Designing a nanobody against a DUF4156 protein

A phenylalanine sits in a loop of the DUF4156 domain-containing protein from Ignatzschineria, close to strands that mix charged side chains with valines. That patch is the site for the nanobody followed here. All structures and binding effects below come from computer prediction, and none has been measured at the bench.

The target sequence: MTKRLLFLSALASVVIMGCATQEAEWRVGHASRSEAIVEIYAEGVEGFKKIVTAPDTEADEEANKICQGWGMKGARLIDQRVDKSTKKENAPLVTVDYVKKYQCLE

The starting nanobody: QVQLVESGGGLVQAGGSLRLSCAASGSTISDNLVGWYRQAPGKQRELVAAILSSGVTFYADSVKGRFTLSRDNAKNTVYLQMNSLKPEDTAVYYCNVEADTPYWGQGTQVTVSS

Modelled complex:
Amino acid sequence: MTKRLLFLSALASVVIMGCATQEAEWRVGHASRSEAIVEIYAEGVEGFKKIVTAPDTEADEEANKICQGWGMKGARLIDQRVDKSTKKENAPLVTVDYVKKYQCLE
Amino acid sequence: QVQLVESGGGLVQAGGSLRLSCAASGSTISDNLVGWYRQAPGKQRELVAAILSSGVTFYADSVKGRFTLSRDNAKNTVYLQMNSLKPEDTAVYYCNVEADTPYWGQGTQVTVSS
Repeated sequence: MTKRLLFLSALASVVIMGCATQEAEWRVGHASRSEAIVEIYAEGVEGFKKIVTAPDTEADEEANKICQGWGMKGARLIDQRVDKSTKKENAPLVTVDYVKKYQCLE
Repeated sequence: QVQLVESGGGLVQAGGSLRLSCAASGSTISDNLVGWYRQAPGKQRELVAAILSSGVTFYADSVKGRFTLSRDNAKNTVYLQMNSLKPEDTAVYYCNVEADTPYWGQGTQVTVSS
């Protein structure tokens, strides 16, 4: 507890940023039979709350179901990305999409 | 111009309920992220709950299960239903709309007595 100002600021910031975890559910995003592509995504909020997605196996299962519904064998994960969805200038809250991109297998 | 008017604050006993409203003009609530923040005396402003344009909601752990965020697009209004209120919920509550820039309301006081 040396410098009152610096120490208190650091502690407050850490406590605020690390307090809570929320599980984000997988949702179907872009899905195109003609491209044989399925994107599964979860919505998140950065900067104040720790976000944990639902298990990856749930995303894999959803992509598989869509590909199989189109008459294909299943889905293979080919890319993962995080897209910022907030317009963001001076935004205190940043939203993102955690995206998994799958290719349907013939 | 975006303007936000919070209402519904007041004095309530512990265990009671309040419903806060945030009515917006100049921006469409459903197109934007809307957050409720609170600030107690001597503390930093903290996020309490947020609703994304998709309708997905997020809650601080301290209020999860007690507070419910909802939206009425026809009235361009967001509500925060606060149940099982505790003295530590005492704060000024602010509505925030994250449009092209963040917009804030004037705040509404919530006081929870023991």

Residues are numbered sequentially along each chain, not by an antibody scheme. At the start, the binder's CDR2 meets the target around E43 and V45, with binder S54 hydrogen bonding to E43. Framework L47 rests on the target's phenylalanine, F48, while CDR1, CDR3 and the framework gather around the target loop holding P92 and L93. Each variant is built on the best design so far, the baseline, and compared with it.

1. The predicted grip of the L52R + E98V variant on the target tightens. In CDR2, binder L52 only lies against target E43. Arginine forms salt bridges with E43 and D97, hydrogen bonds to the backbone of G44 and V96, and rests along V45 and T95. In CDR3, V98 gives up the glutamate's hydrogen bond to target L93 and only grazes the loop. Arginine looks the likelier contributor, though the mutations arrive together. Both enter the baseline.

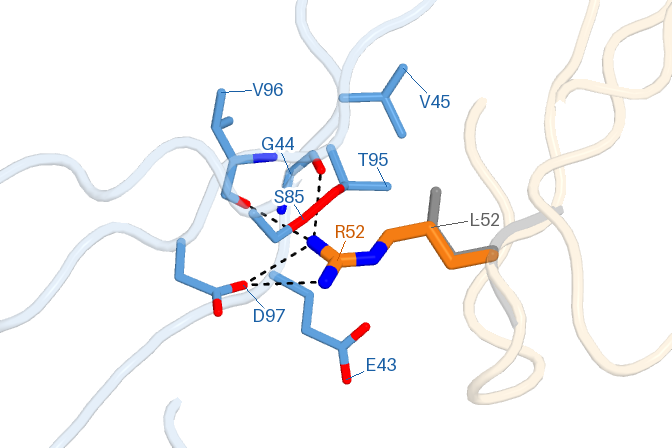
L52R near target E43, G44, V96 and D97, with the old binder overlaid on the new pose, the old side chain gray, the new one orange and target residues blue. Dashes in these pictures mark polar contacts in a single prediction; a bond that most other predictions lack is treated as absent in the text.

2. T57A + V98M appears, in the model, to improve binding. The longer, flexible methionine settles against target A91 and P92, where valine had little reach. In CDR2, A57 makes a backbone hydrogen bond to target Q22. Binder Y59 and D61 also engage target K49, although some contacts elsewhere lapse. Either mutation could be responsible, and both are kept.

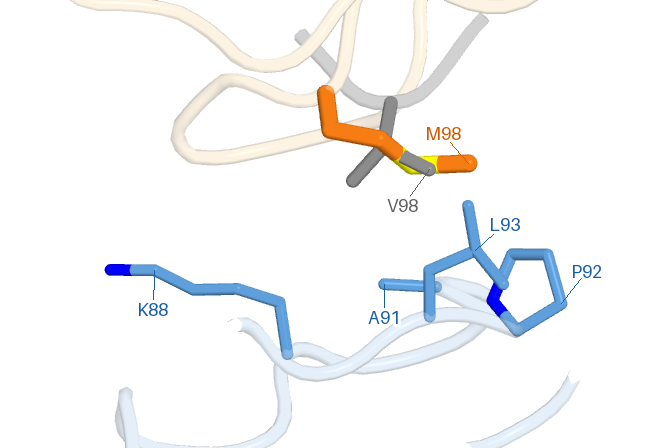
V98M beside target A91, P92 and L93.

3. The binder with S54R + V56D is predicted to bind far less avidly than the baseline. Both original CDR2 residues touch target E43, serine by a hydrogen bond and valine by packing. The variant has no reliable pose, so any explanation is tentative: aspartate may repel E43, or arginine may sit badly near target R27. The baseline stands.

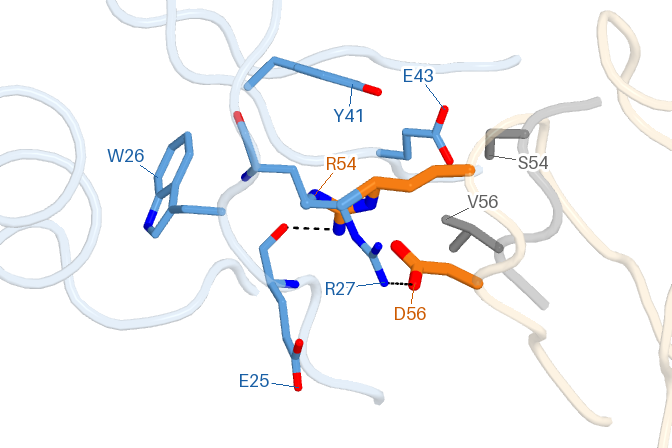
S54R and V56D with target R27, Y41 and E43.

4. The S54V + D100H change hurts predicted binding. Valine leans on target R27 but has no hydroxyl to offer E43. In CDR3, histidine trades the aspartate's salt bridge with target K88 for a glancing touch. Each mutation removes a polar interaction, so either could explain the decline, and neither is kept.

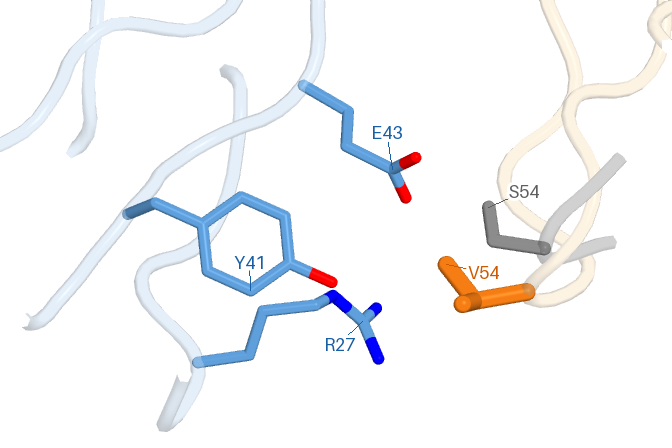
S54V near target R27 and E43.

5. The modelled grip of the S54H + F58S variant loosens sharply. Histidine finds hydrogen bonds to target R27 and, through the backbone, to E43. But the CDR2 phenylalanine had covered target Q22, G44, V45, F48 and I51, and serine reaches only F48. The pose shifts, and backbone bonds to target Q22 and K49 disappear. Lost aromatic packing is a plausible cause, and the pair is dropped.

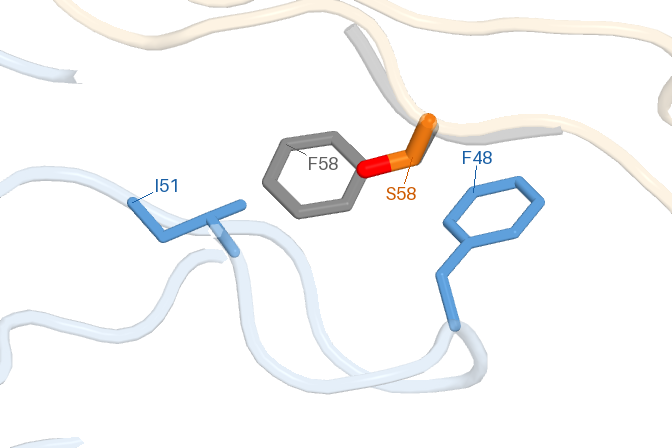
F58S with target F48 and I51, the old binder overlaid on the new pose.

6. S54G + Y59F appears to impair binding in the prediction. Glycine has no side chain to hydrogen bond with target E43 and merely brushes it. At the end of CDR2, F59 retains the backbone bond to target K49 but loses the one to Q22. This variant cannot separate the two effects, and the baseline is unchanged.

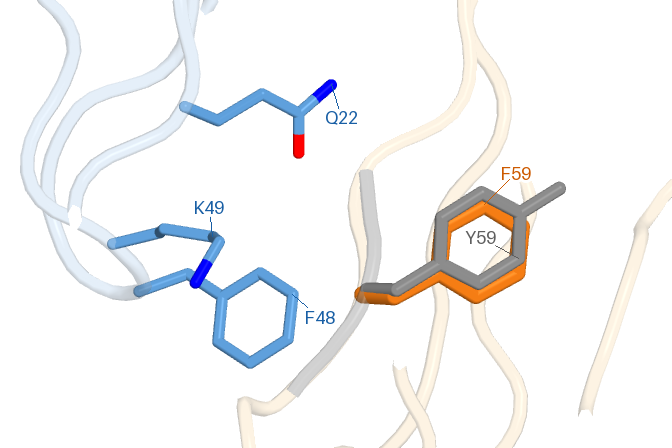
Y59F beside target Q22, F48 and K49.

7. The binder with R52L + V56L should, by prediction, bind much less avidly than the baseline. Leucine at 52 cannot supply the arginine's salt bridges or hydrogen bonds, while leucine at 56 adds bulk beside target E43. The model cannot place this variant with any certainty, so its contacts are unknown. It is set aside.

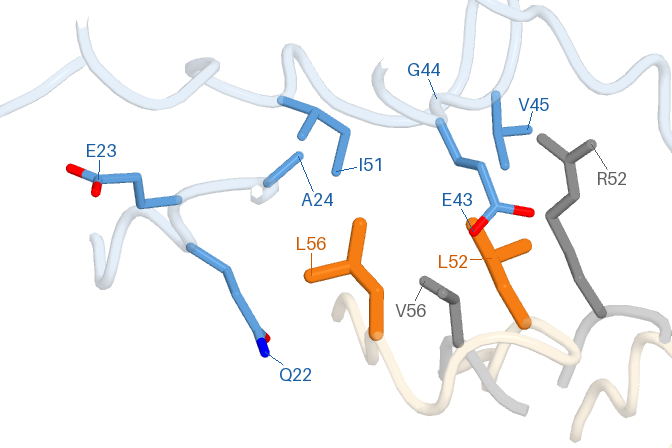
R52L and V56L near target Q22, E43, G44 and V45.

8. The R52L + P102V change badly hurts computed binding. Here L52 does lie against target E43, V45 and T95, but the arginine's links to both acids and the backbone are gone. In CDR3, V102 touches target A91 and P92, where proline touched N90. The result suggests that nonpolar packing at 52 cannot replace the polar network, though P102V may contribute. Neither is kept.

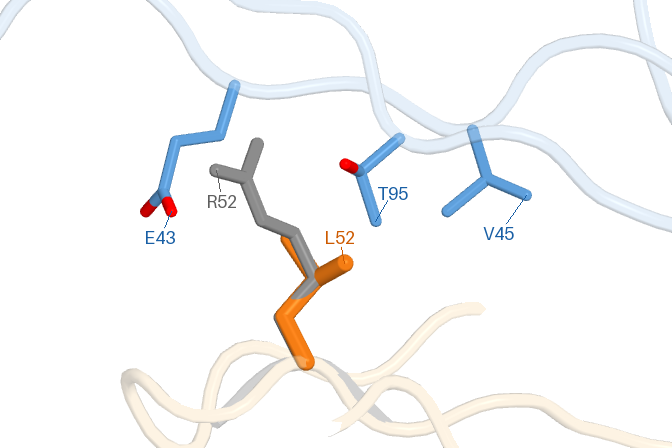
R52L with target E43, V45 and T95, the old binder overlaid on the new pose.

9. The predicted grip of the R52I variant loosens drastically. No dependable pose emerges, but this mutation comes alone, so the loss belongs to position 52. Isoleucine is short, branched and uncharged, and presumably can neither bridge target E43 and D97 nor donate hydrogen bonds to the backbone carbonyls nearby. Arginine stays.

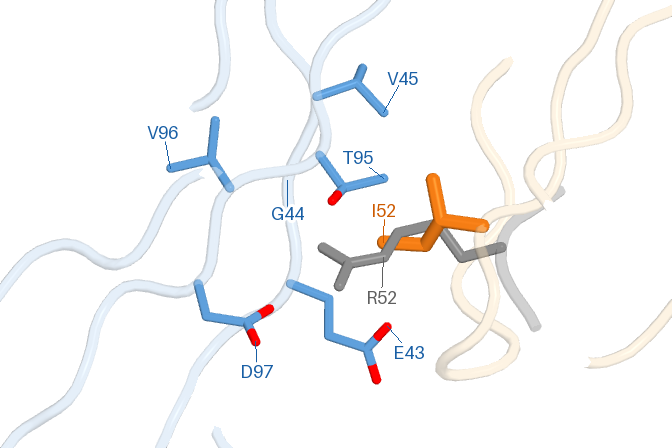
R52I near target E43, G44, V96 and D97, the variant overlaid on the earlier design's pose.

10. N96T appears to improve modelled binding. At the base of CDR3, asparagine has no consistent contact, whereas threonine rests against target L93, its methyl group probably suiting that hydrophobic neighbor. Binder L33 now also reaches target V45 and V94, and framework Y37 hydrogen bonds to the backbone of P92. Some CDR2 contacts fade, including Y59's bond to target K49. N96T joins the baseline.

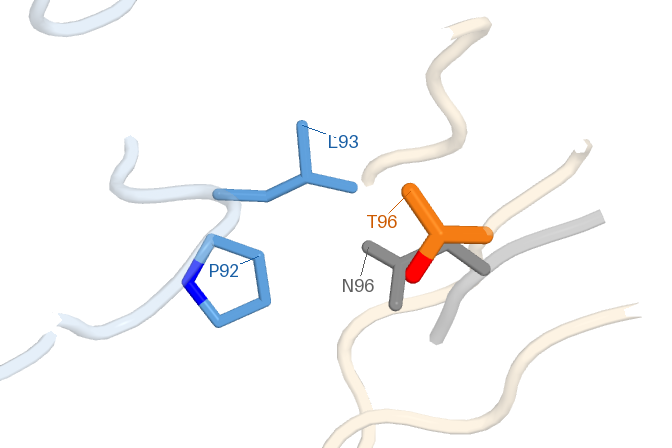
N96T beside target P92 and L93.

11. The binder with L33R + A50L is expected to bind far less avidly than the baseline. In CDR1, L33 nestles among target V45, L93, V94 and T95, while A50 in CDR2 fits against V45 and F48. The variant yields no trustworthy pose. A charge in this largely nonpolar patch, or extra bulk at 50, could be at fault. Both are discarded.

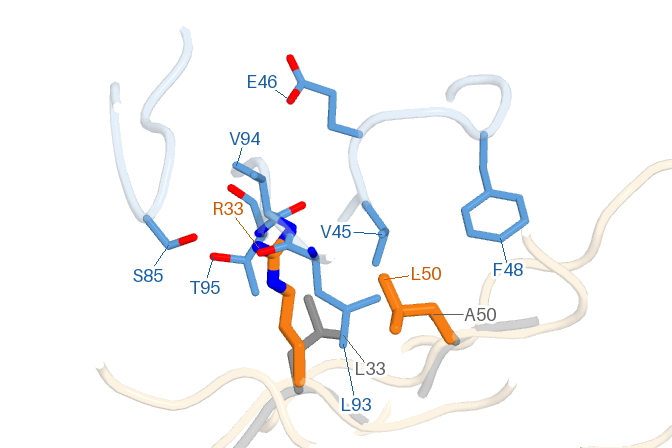
L33R and A50L near target V45, F48, L93 and V94, the variant overlaid on the earlier design's pose.

12. The R52L + V56A change severely hurts predicted binding. L52 still touches target E43 and V45 but makes none of the arginine's polar bonds, and binder S54 loses its hydrogen bond to E43 too. A56 picks up target A24, where valine was only skimming the surface. The decline matches the other replacements of R52, and the baseline holds.

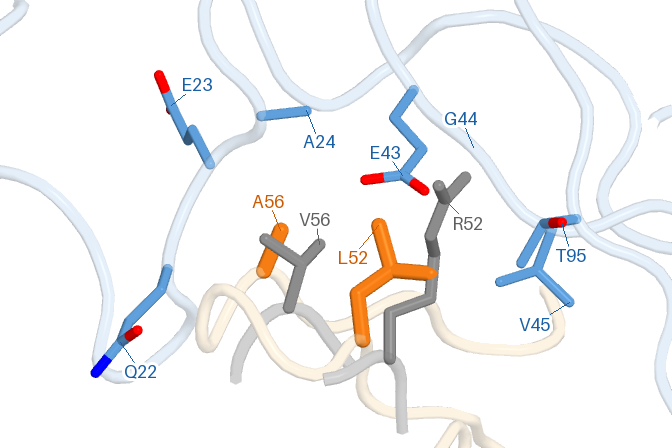
R52L and V56A with target A24, E43, V45 and T95.

13. The computed grip of the L33Y + T96M variant loosens greatly. Both original side chains touch target L93, and both replacements are larger. Crowding around that leucine is a reasonable guess, but without a credible pose it cannot be checked or pinned on either mutation. The pair is not carried forward.

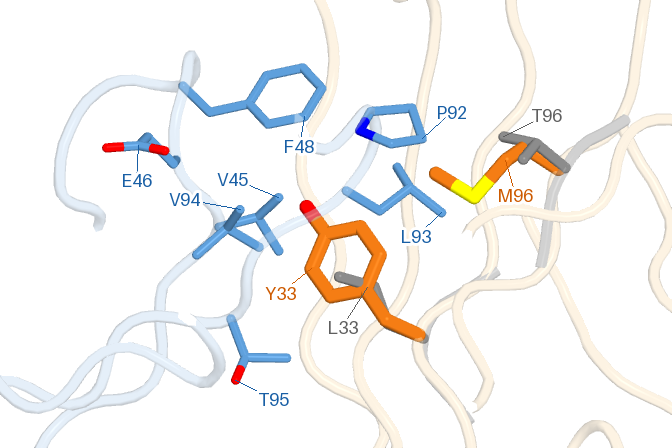
L33Y and T96M near target V45, P92, L93 and V94, the variant overlaid on the earlier design's pose.

14. V34L + F58P appears, as modelled, to impair binding. Position 34 in CDR1 hardly meets target L93 with either side chain. Proline at 58 keeps target V45 and F48 and adds Q22, but gives up E43, G44 and I51. As with serine, a smaller residue seems unable to cover what the aromatic ring does, though V34L could also matter. Both are dropped.

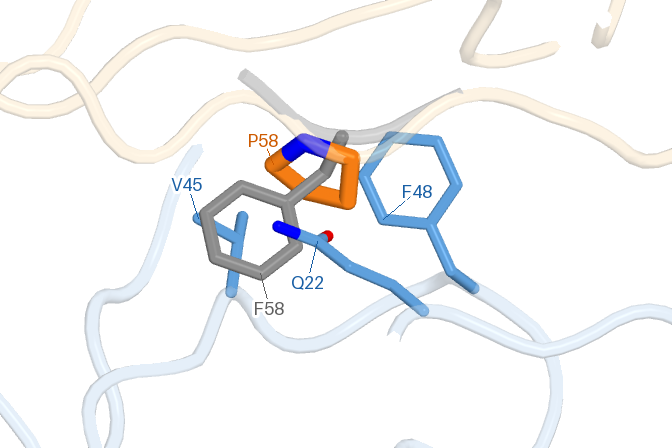
F58P with target Q22, V45 and F48, the old binder overlaid on the new pose.

15. The binder with S54G alone is predicted to bind less avidly than the baseline. The hydrogen bond to target E43 vanishes, glycine makes no lasting contact, and binder L33 slips off target V45. This isolates a cost of removing the serine, probably through its hydroxyl, although glycine may also make the loop floppier. Serine stays.

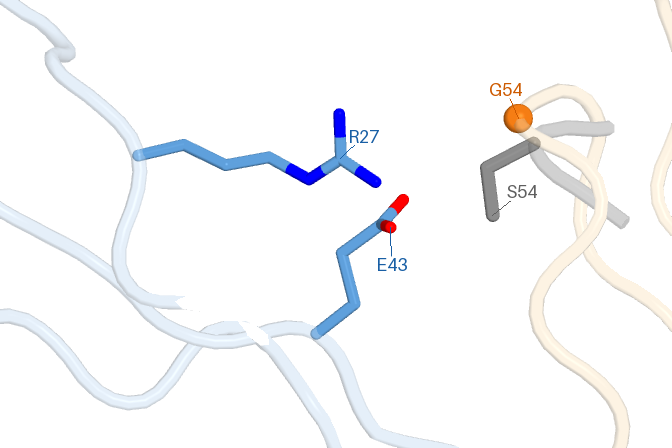
S54G near target R27 and E43.

16. The S54D change greatly hurts computed binding. Aspartate puts a negative charge close to target E43, replacing a hydrogen bond with likely repulsion. That would explain why it costs more than simply removing the side chain. A new contact between binder L47 and target G47 does not compensate, and the mutation is rejected.

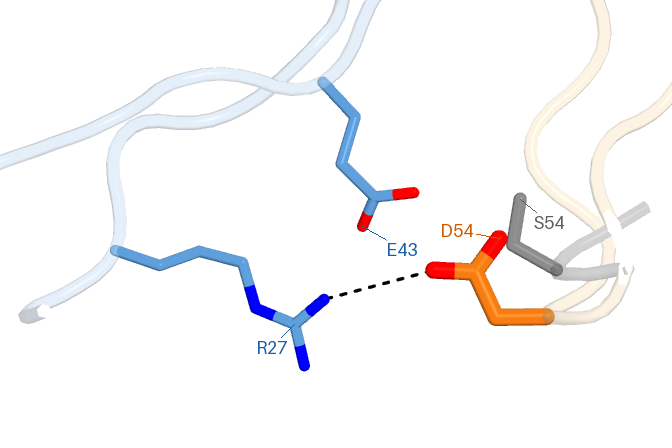
S54D beside target R27 and E43.

17. The predicted grip of the L33F variant loosens substantially. Phenylalanine still touches target V45, L93 and T95, but not V94. Binder A50 loses target V45 and F48, and Y37 loses its hydrogen bond to P92, even as some CDR2 contacts return. The rigid ring may prop the surfaces apart, suggesting that shape matters here as well as hydrophobicity. Leucine is retained.

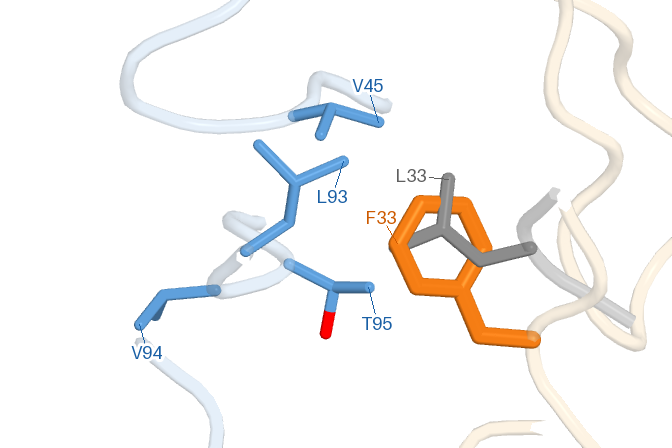
L33F among target V45, L93, V94 and T95.

18. R52Y + S54K appears to impair predicted binding heavily. Tyrosine lacks the charge to pair with target E43 and D97, and lysine displaces the serine that bonds to E43. No convincing pose is found. Moving the positive charge along CDR2 apparently does not stand in for the arginine, and the baseline remains.

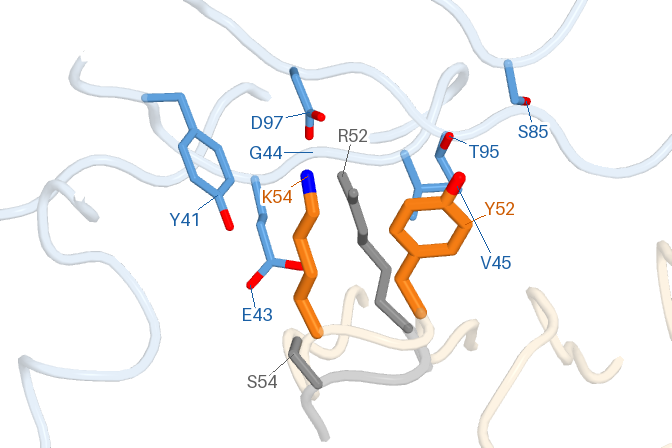
R52Y and S54K near target E43, T95 and D97, the variant overlaid on the earlier design's pose.

The best design overall is variant 10, which differs from the start by L52R + T57A + N96T + E98M. It is predicted to bind far better than the starting nanobody, with moderate confidence in the modelled interface.

The final nanobody: QVQLVESGGGLVQAGGSLRLSCAASGSTISDNLVGWYRQAPGKQRELVAAIRSSGVAFYADSVKGRFTLSRDNAKNTVYLQMNSLKPEDTAVYYCTVMADTPYWGQGTQVTVSS

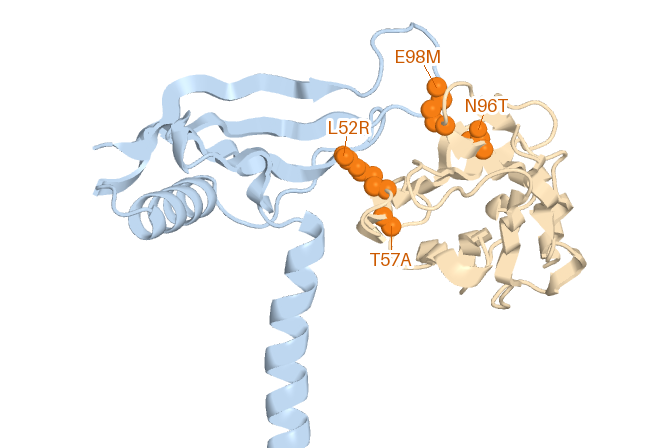
The whole final complex, with the target pale blue, the binder pale orange and side chains that differ from the start as orange spheres.

For this target, the predictions favor a polar anchor beside close-fitting hydrophobic contacts. The anchor is binder R52, which spans target E43 and D97 and bonds to the backbone of G44 and V96. Next to it, position 54 does best as serine, a small, neutral hydrogen bond donor to E43.

Around target V45, F48 and L93, the predictions favor leucine at binder position 33 and threonine at 96. They also lean toward an aromatic ring at 58, a small residue at 50 and methionine at 98, though these are only tested alongside other mutations. Binder Y37, L47, P102 and W104 complete the packing on the target's loops, and D61 pairs with target K49. The changes to avoid, on these predictions, are an uncharged residue at 52, an acid or glycine at 54, a bulky ring at 33 and, less certainly, a smaller side chain at 58.